The binder covers an exposed β-strand edge of ferrous iron transport protein A from Actinomycetes, together with the sheet face on one side of that edge and a helix on the other. It is a 90-residue minibinder whose third strand pairs with the target's edge while its first helix lies across the sheet. Every structure and binding outcome here is computed rather than measured.

Target sequence: MTTLAQAPLHTPLTVVADTRDGVVGRRLAMLGIRRGATLSVVSTSSGGGRVVSVAGSRIALGRDALTAVSVEEAGA

Starting binder: MSLREEIGEAIMEFARQLFASEELVNALNSADSEEAKLRVAQRFIRILRKIFKKRGLSGVTFHPYVDDAGNLIIVIKKDGEKVKFYIVLN

In silico complex, binder last:
């Protein structure tokens, strides 16, 4: 178990827990980032931001949102 | 490279510029209404248009909206492809 901030790139990941932050959690859930969802990190930046791919969408996430999402590798 | 992948690469180039710019990040983070977020979206779209043009991607349309949770979405359409780009900075 790790967060999206530290997860390996281009690796199928599964969200393993709902986020505890009510506002950020609802925003992420609206975008498909919820317990059981499969996603991958497709780019990083020097400032710590990342882009993830979820169900054909691209989501640019800042560092706070990335650390709020717990994931593990799919099939692990 | 497929059209969807080309759109994705252009989005990632924009995201790198966005995360490198305190001004752009602050503009979105301080937008406290749908109308204000849509004005910021127009600034983002001007940058996206330049990136898409540089990459040879013509005939692209950009459709911004704000969802019920307050997220800014930019829908990018070209030749029947539709890619949603979401921006969550905080």
């Amino acid at each position: 178990m790790t967060t999206l901030a530290q997860a390996p790139l281009h690796t199928p990941l599964t969200v393993v827990a709902d986020t505890r932050d009510g506002v950020v959690g609802r925003r992420l859930a609206m975008l498909g980032i919820r317990r059981g969802a499969t996603l991958s990190v497709v780019s990083t930046s020097s400032g710590g931001g990342r882009v993830v791919s979820v169900a054909g969408s691209r989501i640019a996430l800042g560092r706070d949102a990335l650390t709020a999402v717990s994931v593990e590798e799919a099939g692990a | 490279m497929s059209l969807r992948e080309e759109i994705g690469e252009a989005i990632m180039e924009f995201a790198r510029q966005l995360f490198a710019s305190e001004e752009l990040v602050n503009a979105l983070n301080s937008a406290d209404s749908e109308e204000a977020k849509l004005r910021v979206a127009q600034r983002f779209i001007r940058i996206l248009r330049k990136i898409f043009k540089k990459r040879g991607l013509s005939g692209v349309t950009f459709h911004p909206y704000v969802d019920d949770a307050g997220n800014l979405i930019i829908v990018i359409k070209k030749d029947g492809e539709k890619v949603k780009f979401y921006i969550v900075l905080n």

In the starting model, binder K84, Y86 and V88 form backbone hydrogen bonds with target R58, A60 and G62. Along the binder's first helix, R4, I11, M12 and F19 face the target. Binder A69 and N71 meet the target helix that carries R27, M30 and L31. This design is the first lead, and all replacements are made in the binder.

## Variant 1

R4→N/Y86→W/V88→E is predicted to impair binding, so the starting design stays. Originally, R4 hydrogen-bonds to the backbone of target G56, Y86 rests against target L31, S57 and I59, and V88 contacts target L61. The variant cannot be placed reliably on the target, leaving its contacts unknown. A carboxylate beside that leucine is a plausible liability, but the replacements cannot be judged separately.

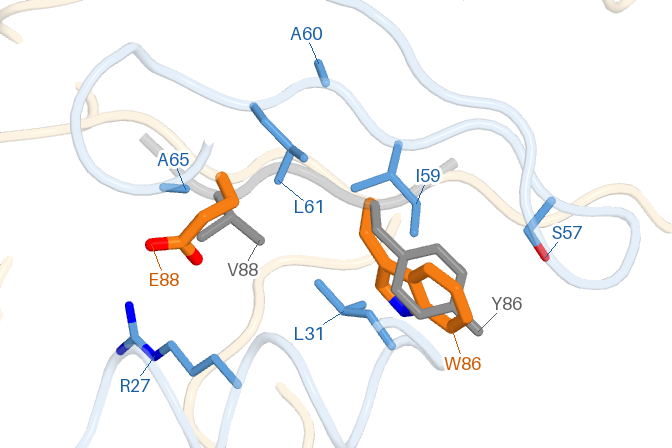
Y86→W/V88→E near target L31, S57, I59 and L61, with old side chains in gray, new ones in orange and target residues in blue. Dashes in these pictures mark polar contacts in a single prediction; a bond that most other predictions lack is treated as absent in the text.

## Variant 2

Consider I87→V. Relative to the current lead, predicted affinity is neither raised nor lowered, and I87 stays. Both side chains only graze target R27 and A60 from the third strand, so removing one carbon presumably takes little from the interface.

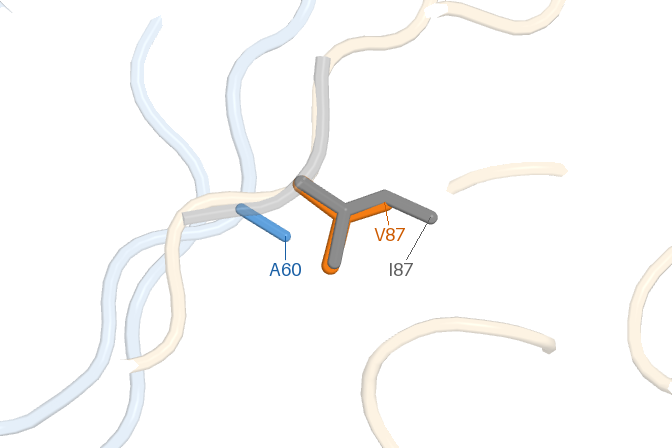
I87→V beside target A60.

## Variant 3

With G8→H/F19→M installed, the design is predicted to be an equivalent binder, and the lead is unchanged. H8 lies against target R58 and hydrogen-bonds to it, where glycine hardly reached. M19 keeps target S45 and G49 but trades A60, L61 and G62 for R50. Binder R4 loses its hydrogen bond, and binder K37 approaches the like-charged target R27. Gains and losses may cancel.

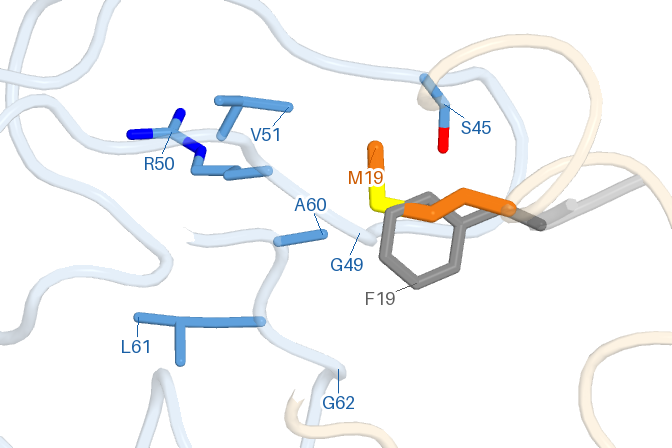
F19→M among target S45, G49, R50, A60, L61 and G62.

## Variant 4

Adding M12→L/A69→V/F85→I is expected to leave binding much the same, and none is kept. L12 retains target S43 and V51 but loses V42. V69 meets target R27 and M30, as alanine does. I85 only brushes target R58, whereas the phenyl ring covers both R58 and A60. Binder F19 also leaves target S45, and binder K37 nears target R27. These thinner contacts do not explain the unchanged result.

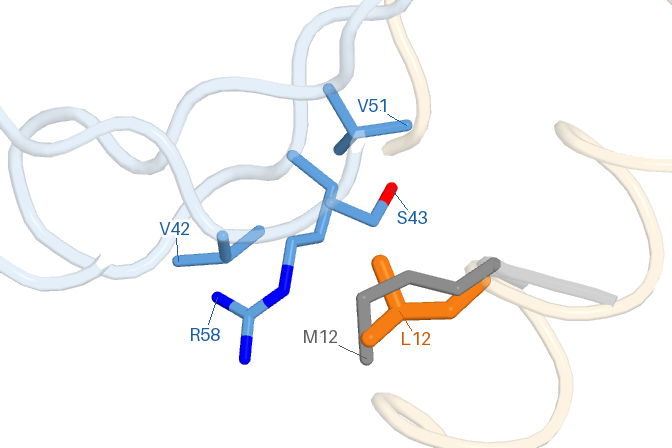
M12→L near target V42, S43, V51 and R58.

## Variant 5

Following A69→T, the target is expected to be bound about as well as by the current lead, so A69 remains. Threonine in this loop keeps the contacts with target R27 and M30 and also reaches R26, an addition that appears to be worth little.

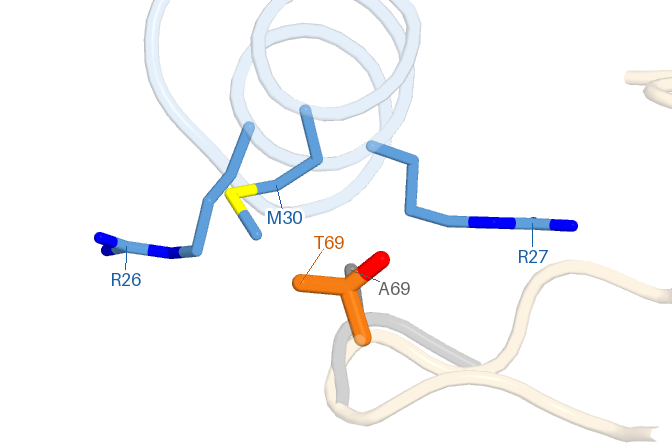
A69→T beside target R26, R27 and M30.

## Variant 6

R4→K makes no appreciable difference to predicted binding and is set aside. Lysine preserves the positive charge but loses arginine's hydrogen bond to the backbone of target G56, finding no lasting partner. That bond seems dispensable in this design.

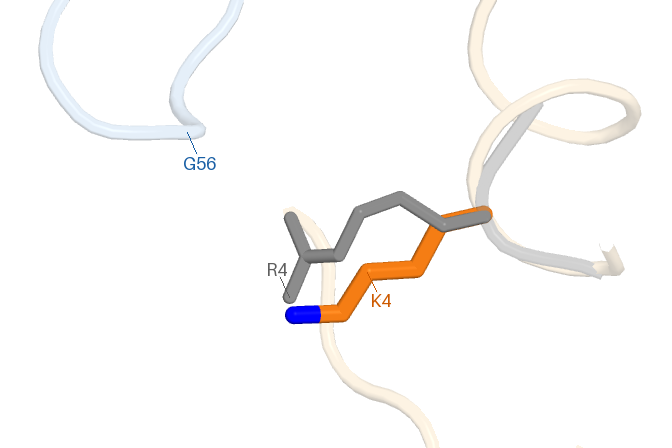
R4→K near target G56.

## Variant 7

Consider M12→D/K84→T. Predicted affinity rises greatly over the current lead, and both replacements are carried forward. Methionine lies against target V42, S43 and V51; aspartate keeps the S43 contact and forms a salt bridge with target R58. T84 preserves lysine's backbone pairing with the same arginine. New hydrogen bonds also join the backbone of binder G8 to target R58, and binder R16 to target S43.

Charge complementarity is a likely explanation, since an acid arrives beside the target arginine just as a nearby positive charge leaves. Neither replacement is tested alone, so the credit belongs to the pair.

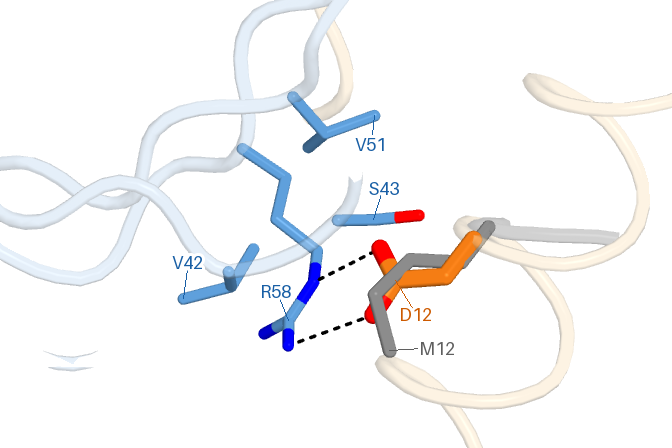
M12→D with target V42, S43, V51 and R58.

## Variant 8

With R4→W installed, the design is modelled as an inferior binder, and R4 stays. Tryptophan gives up the hydrogen bond to target G56 and makes no persistent contact. Lysine lost that bond harmlessly in the earlier lead, so the cost may instead come from the bulky ring or the missing charge.

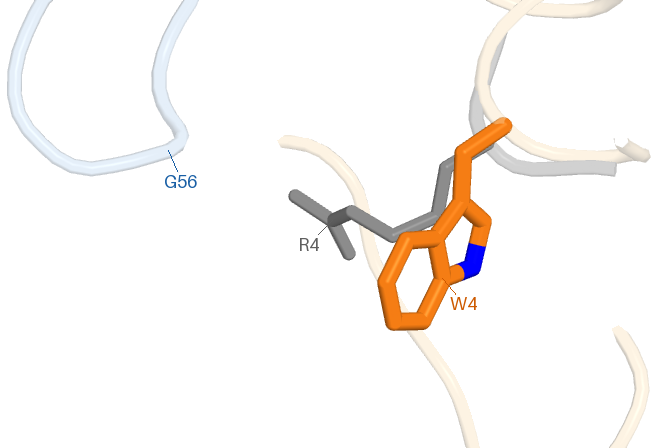
R4→W near target G56.

## Variant 9

Adding A69→G/N71→G/L89→Y is expected to make binding weaker, and the lead stands. G69 exchanges packing against target R27 and M30 for a backbone hydrogen bond to R27. G71 loses asparagine's hydrogen bond to target R27 and its contact with L31. Y89 settles on target L61 and G62, where leucine made little contact, while binder F19 shifts off them toward target R50 and V51. A looser hold on the target helix, added flexibility or competition between the rings could each contribute.

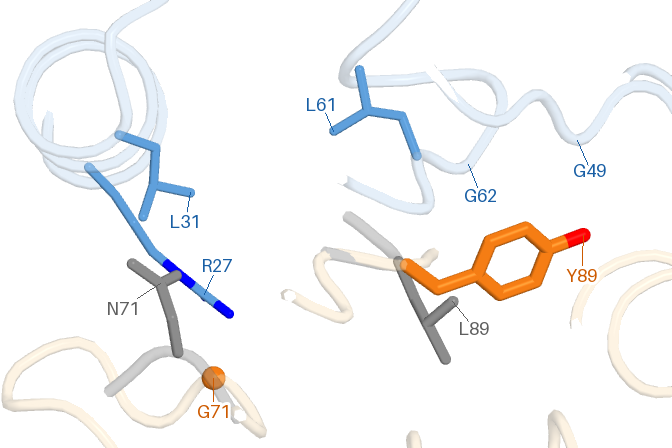
N71→G/L89→Y with target R27, L31, L61 and G62.

## Variant 10

Following F85→I, the target is predicted to be bound less well than by the current lead, so F85 is retained. The ring's packing against target R58 and A60 dwindles to a glancing contact with R58, and binder R16 loses its bond to target S43. The same replacement was part of a neutral combination in variant 4. Its companions may have masked a cost, or the flat ring may matter more once the arginine is held in a salt bridge.

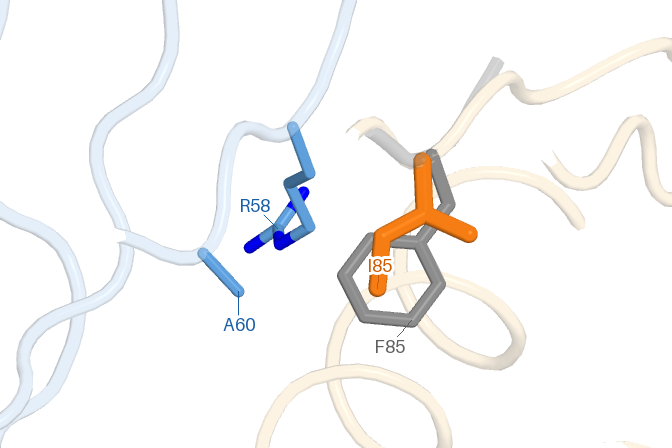
F85→I beside target R58 and A60.

## Variant 11

G8→N/D68→K/V88→L is predicted to improve binding, and this variant becomes the lead. L88 keeps valine's backbone bonds and its contact with target L61, while extending to target R27, L28 and L31. N8 rests against target R58 in place of glycine's backbone hydrogen bond. K68 reaches target M30, where aspartate had no regular partner.

Nearby, binder D67 meets target M30 and the backbone of binder G70 bonds to target R27, although binder K37 nears that arginine and binder R16 loses its bond to target S43. Fuller hydrophobic packing between the target's strand and helix is an attractive explanation, but leucine's share is not isolated.

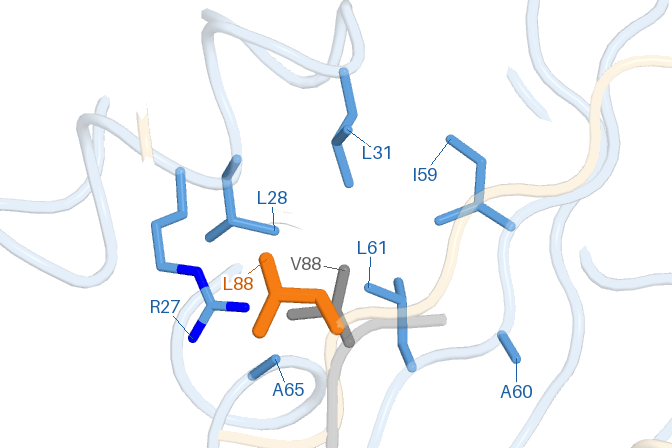
V88→L among target R27, L28, L31 and L61.

## Variant 12

Consider N8→R/F19→Y/F85→W. Predicted affinity falls far below that of the current lead, and all are discarded. R8 still contacts target R58 but now brings a like charge to it, while W85 loses most of phenylalanine's packing. Binder I11 and T84 lose their contact and backbone bond, respectively, with that arginine. Y19 leaves target S45 but adds hydrogen bonds to the backbone of target A60 and G62. Disruption around the arginine seems the likeliest cause, though tyrosine may contribute.

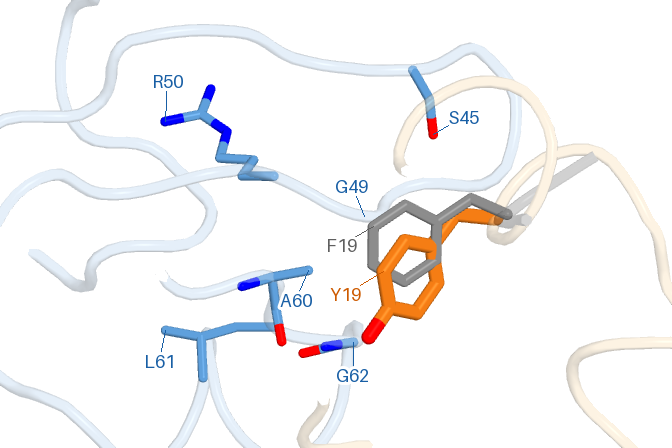
F19→Y among target S45, G49, A60, L61 and G62.

## Variant 13

With F19→R installed, the design is expected to be a far poorer binder, and F19 stays. Phenylalanine spans target S45, G49, A60, L61 and G62; arginine keeps only S45. This patch of mostly small, uncharged residues probably suits a nonpolar group and offers little compensation for burying a charge. A new backbone bond between binder N90 and target D64 does not offset the loss.

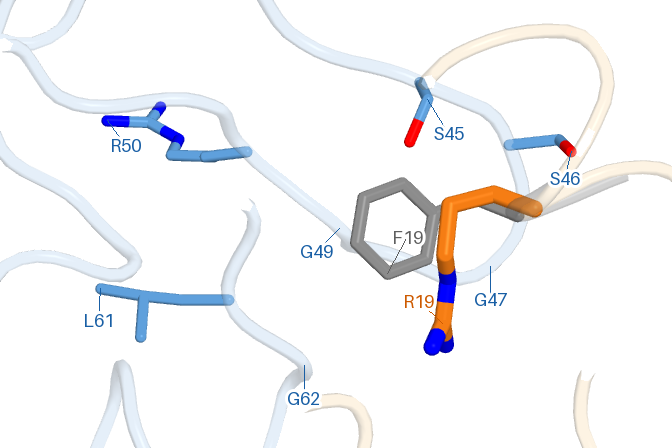
F19→R with target S45, G49, R50, L61 and G62.

## Variant 14

Adding R4→H/A69→V leaves computed binding essentially unchanged, so the lead is kept. Histidine only skims target G56 instead of hydrogen-bonding to it, and valine adds target R26 to alanine's contacts with R27 and M30. This agrees with the earlier tolerance of lysine and threonine at these respective positions.

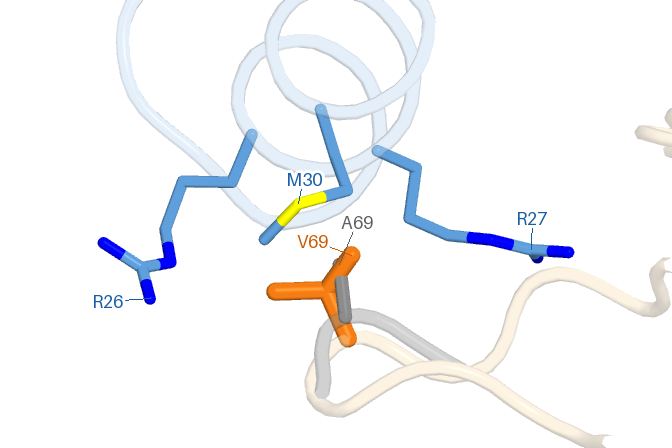
A69→V beside target R26, R27 and M30.

## Variant 15

Following A15→R/N71→A, the target is predicted to be bound far worse than by the current lead, and neither is adopted. In the lead, A15 sits on the first helix just within reach of target V51, while N71 hydrogen-bonds to target R27, including its backbone, and contacts L31. The variant yields no trustworthy binding geometry. Arginine may crowd the sheet face, and alanine cannot make asparagine's side-chain bonds; either or both could be responsible.

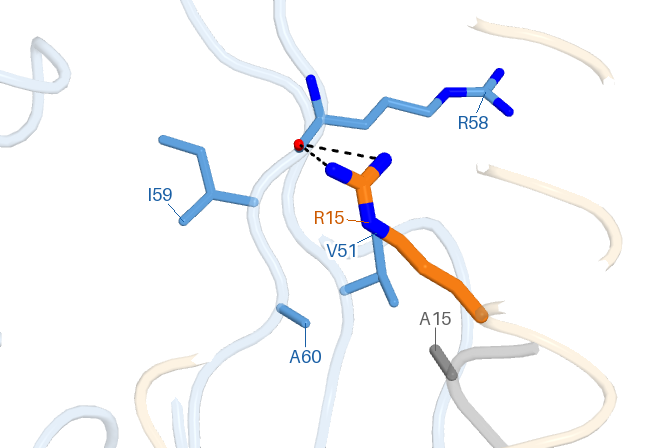
A15→R near target V51, R58, I59 and A60.

## Variant 16

Y86→G is predicted to improve binding and is carried into the lead. Glycine keeps the backbone bonds with target R58 and A60 but gives up tyrosine's packing against target L31, S57 and I59. Binder L88 additionally reaches target A65. The contacts alone do not readily explain the gain, especially as glycine usually destabilizes strands. Removing the ring may let the paired strands settle together more comfortably.

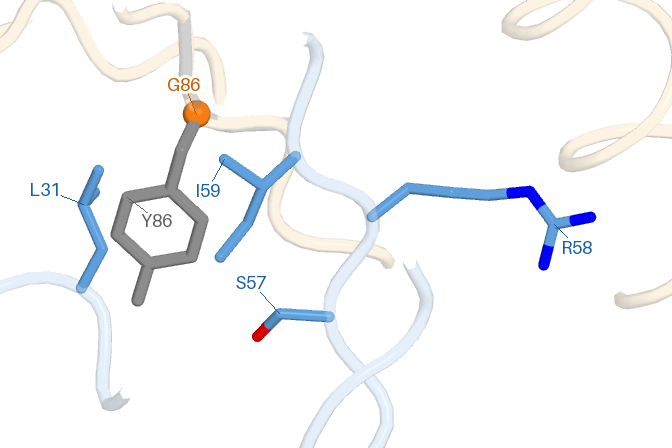
Y86→G beside target L31, S57, R58 and I59.

## Variant 17

Consider I87→D/L89→Y. Computed affinity is sharply lowered relative to the current lead, which stays. D87, like isoleucine, scarcely meets target R27 and A60. Y89 covers target L61 and G62, where leucine only grazed G62. Binder F19 moves off both toward target V51, and binder G70 loses its bond to target R27.

The shift of F19 echoes variant 9, suggesting that tyrosine competes for its site. Aspartate, a poor strand former, may also weaken the binder's own sheet.

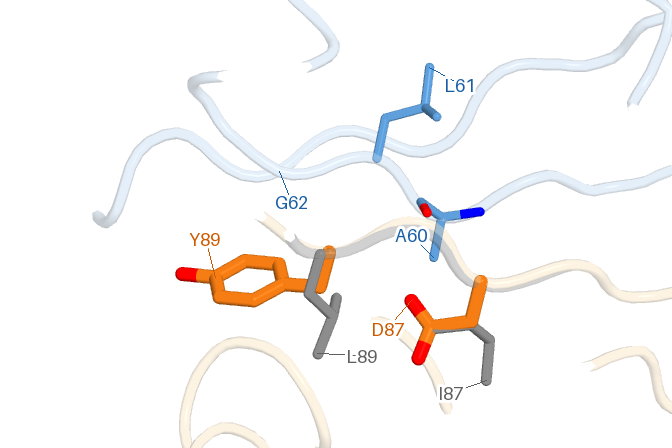
I87→D/L89→Y near target A60, L61 and G62.

## Variant 18

With F19→L installed, the design is predicted to bind about equally well, and F19 is kept. Leucine holds target S45, G49 and A60, exchanging L61 and G62 for R50. The backbone of binder A20 gains a bond to target S45, and binder N90 pairs with target D64 and A65, while binder G70 loses its bond to target R27. A nonpolar side chain apparently suffices here without being aromatic.

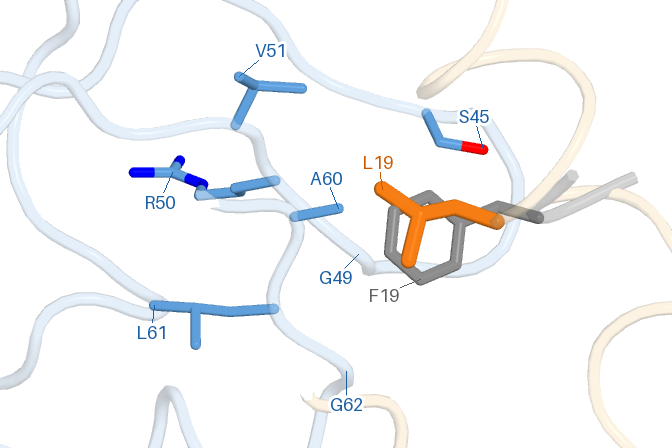
F19→L among target S45, G49, R50, A60, L61 and G62.

## The resulting design

The best design overall is variant 16, which carries G8→N/M12→D/D68→K/K84→T/Y86→G/V88→L. Its interface is modelled with confidence, and it is predicted to bind far better than the starting design.

Final binder: MSLREEINEAIDEFARQLFASEELVNALNSADSEEAKLRVAQRFIRILRKIFKKRGLSGVTFHPYVDKAGNLIIVIKKDGEKVTFGILLN

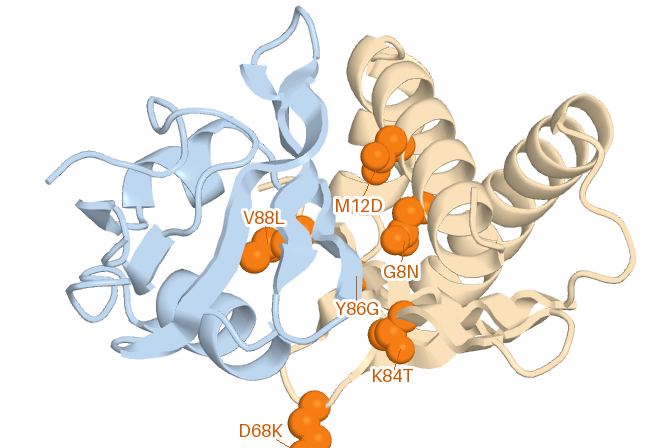
The final complex, with the target in pale blue, the binder in pale orange and side chains that differ from the start as orange spheres.

## What this target wants

The predictions favor a binder strand that pairs through positions 84, 86 and 88 with the backbone of target R58, A60 and G62. Glycine is preferred to tyrosine at binder position 86. Leucine at 88, introduced within a favorable combination, reaches the hydrophobic surface of target L28, L31 and L61.

Around target R58, the favored arrangement has aspartate at binder position 12, uncharged residues at 8 and 84, and packing from I11 and F85. Binder position 19 calls for a nonpolar side chain over target G49 and its neighbors: phenylalanine or leucine, and possibly methionine. Binder N71 appears worth keeping for its hydrogen bonds to target R27, although it is only ever removed alongside other changes. Binder positions 4 and 69 allow some variety, and 87 accepts valine.

The predictions argue against arginine at binder position 19, tryptophan at 4 and, once the salt bridge is present, isoleucine at 85. With less certainty, because they appear only in combinations, they also disfavor arginine at 8 or 15, tryptophan at 85 or 86, acidic residues at 87 or 88, and tyrosine at 89.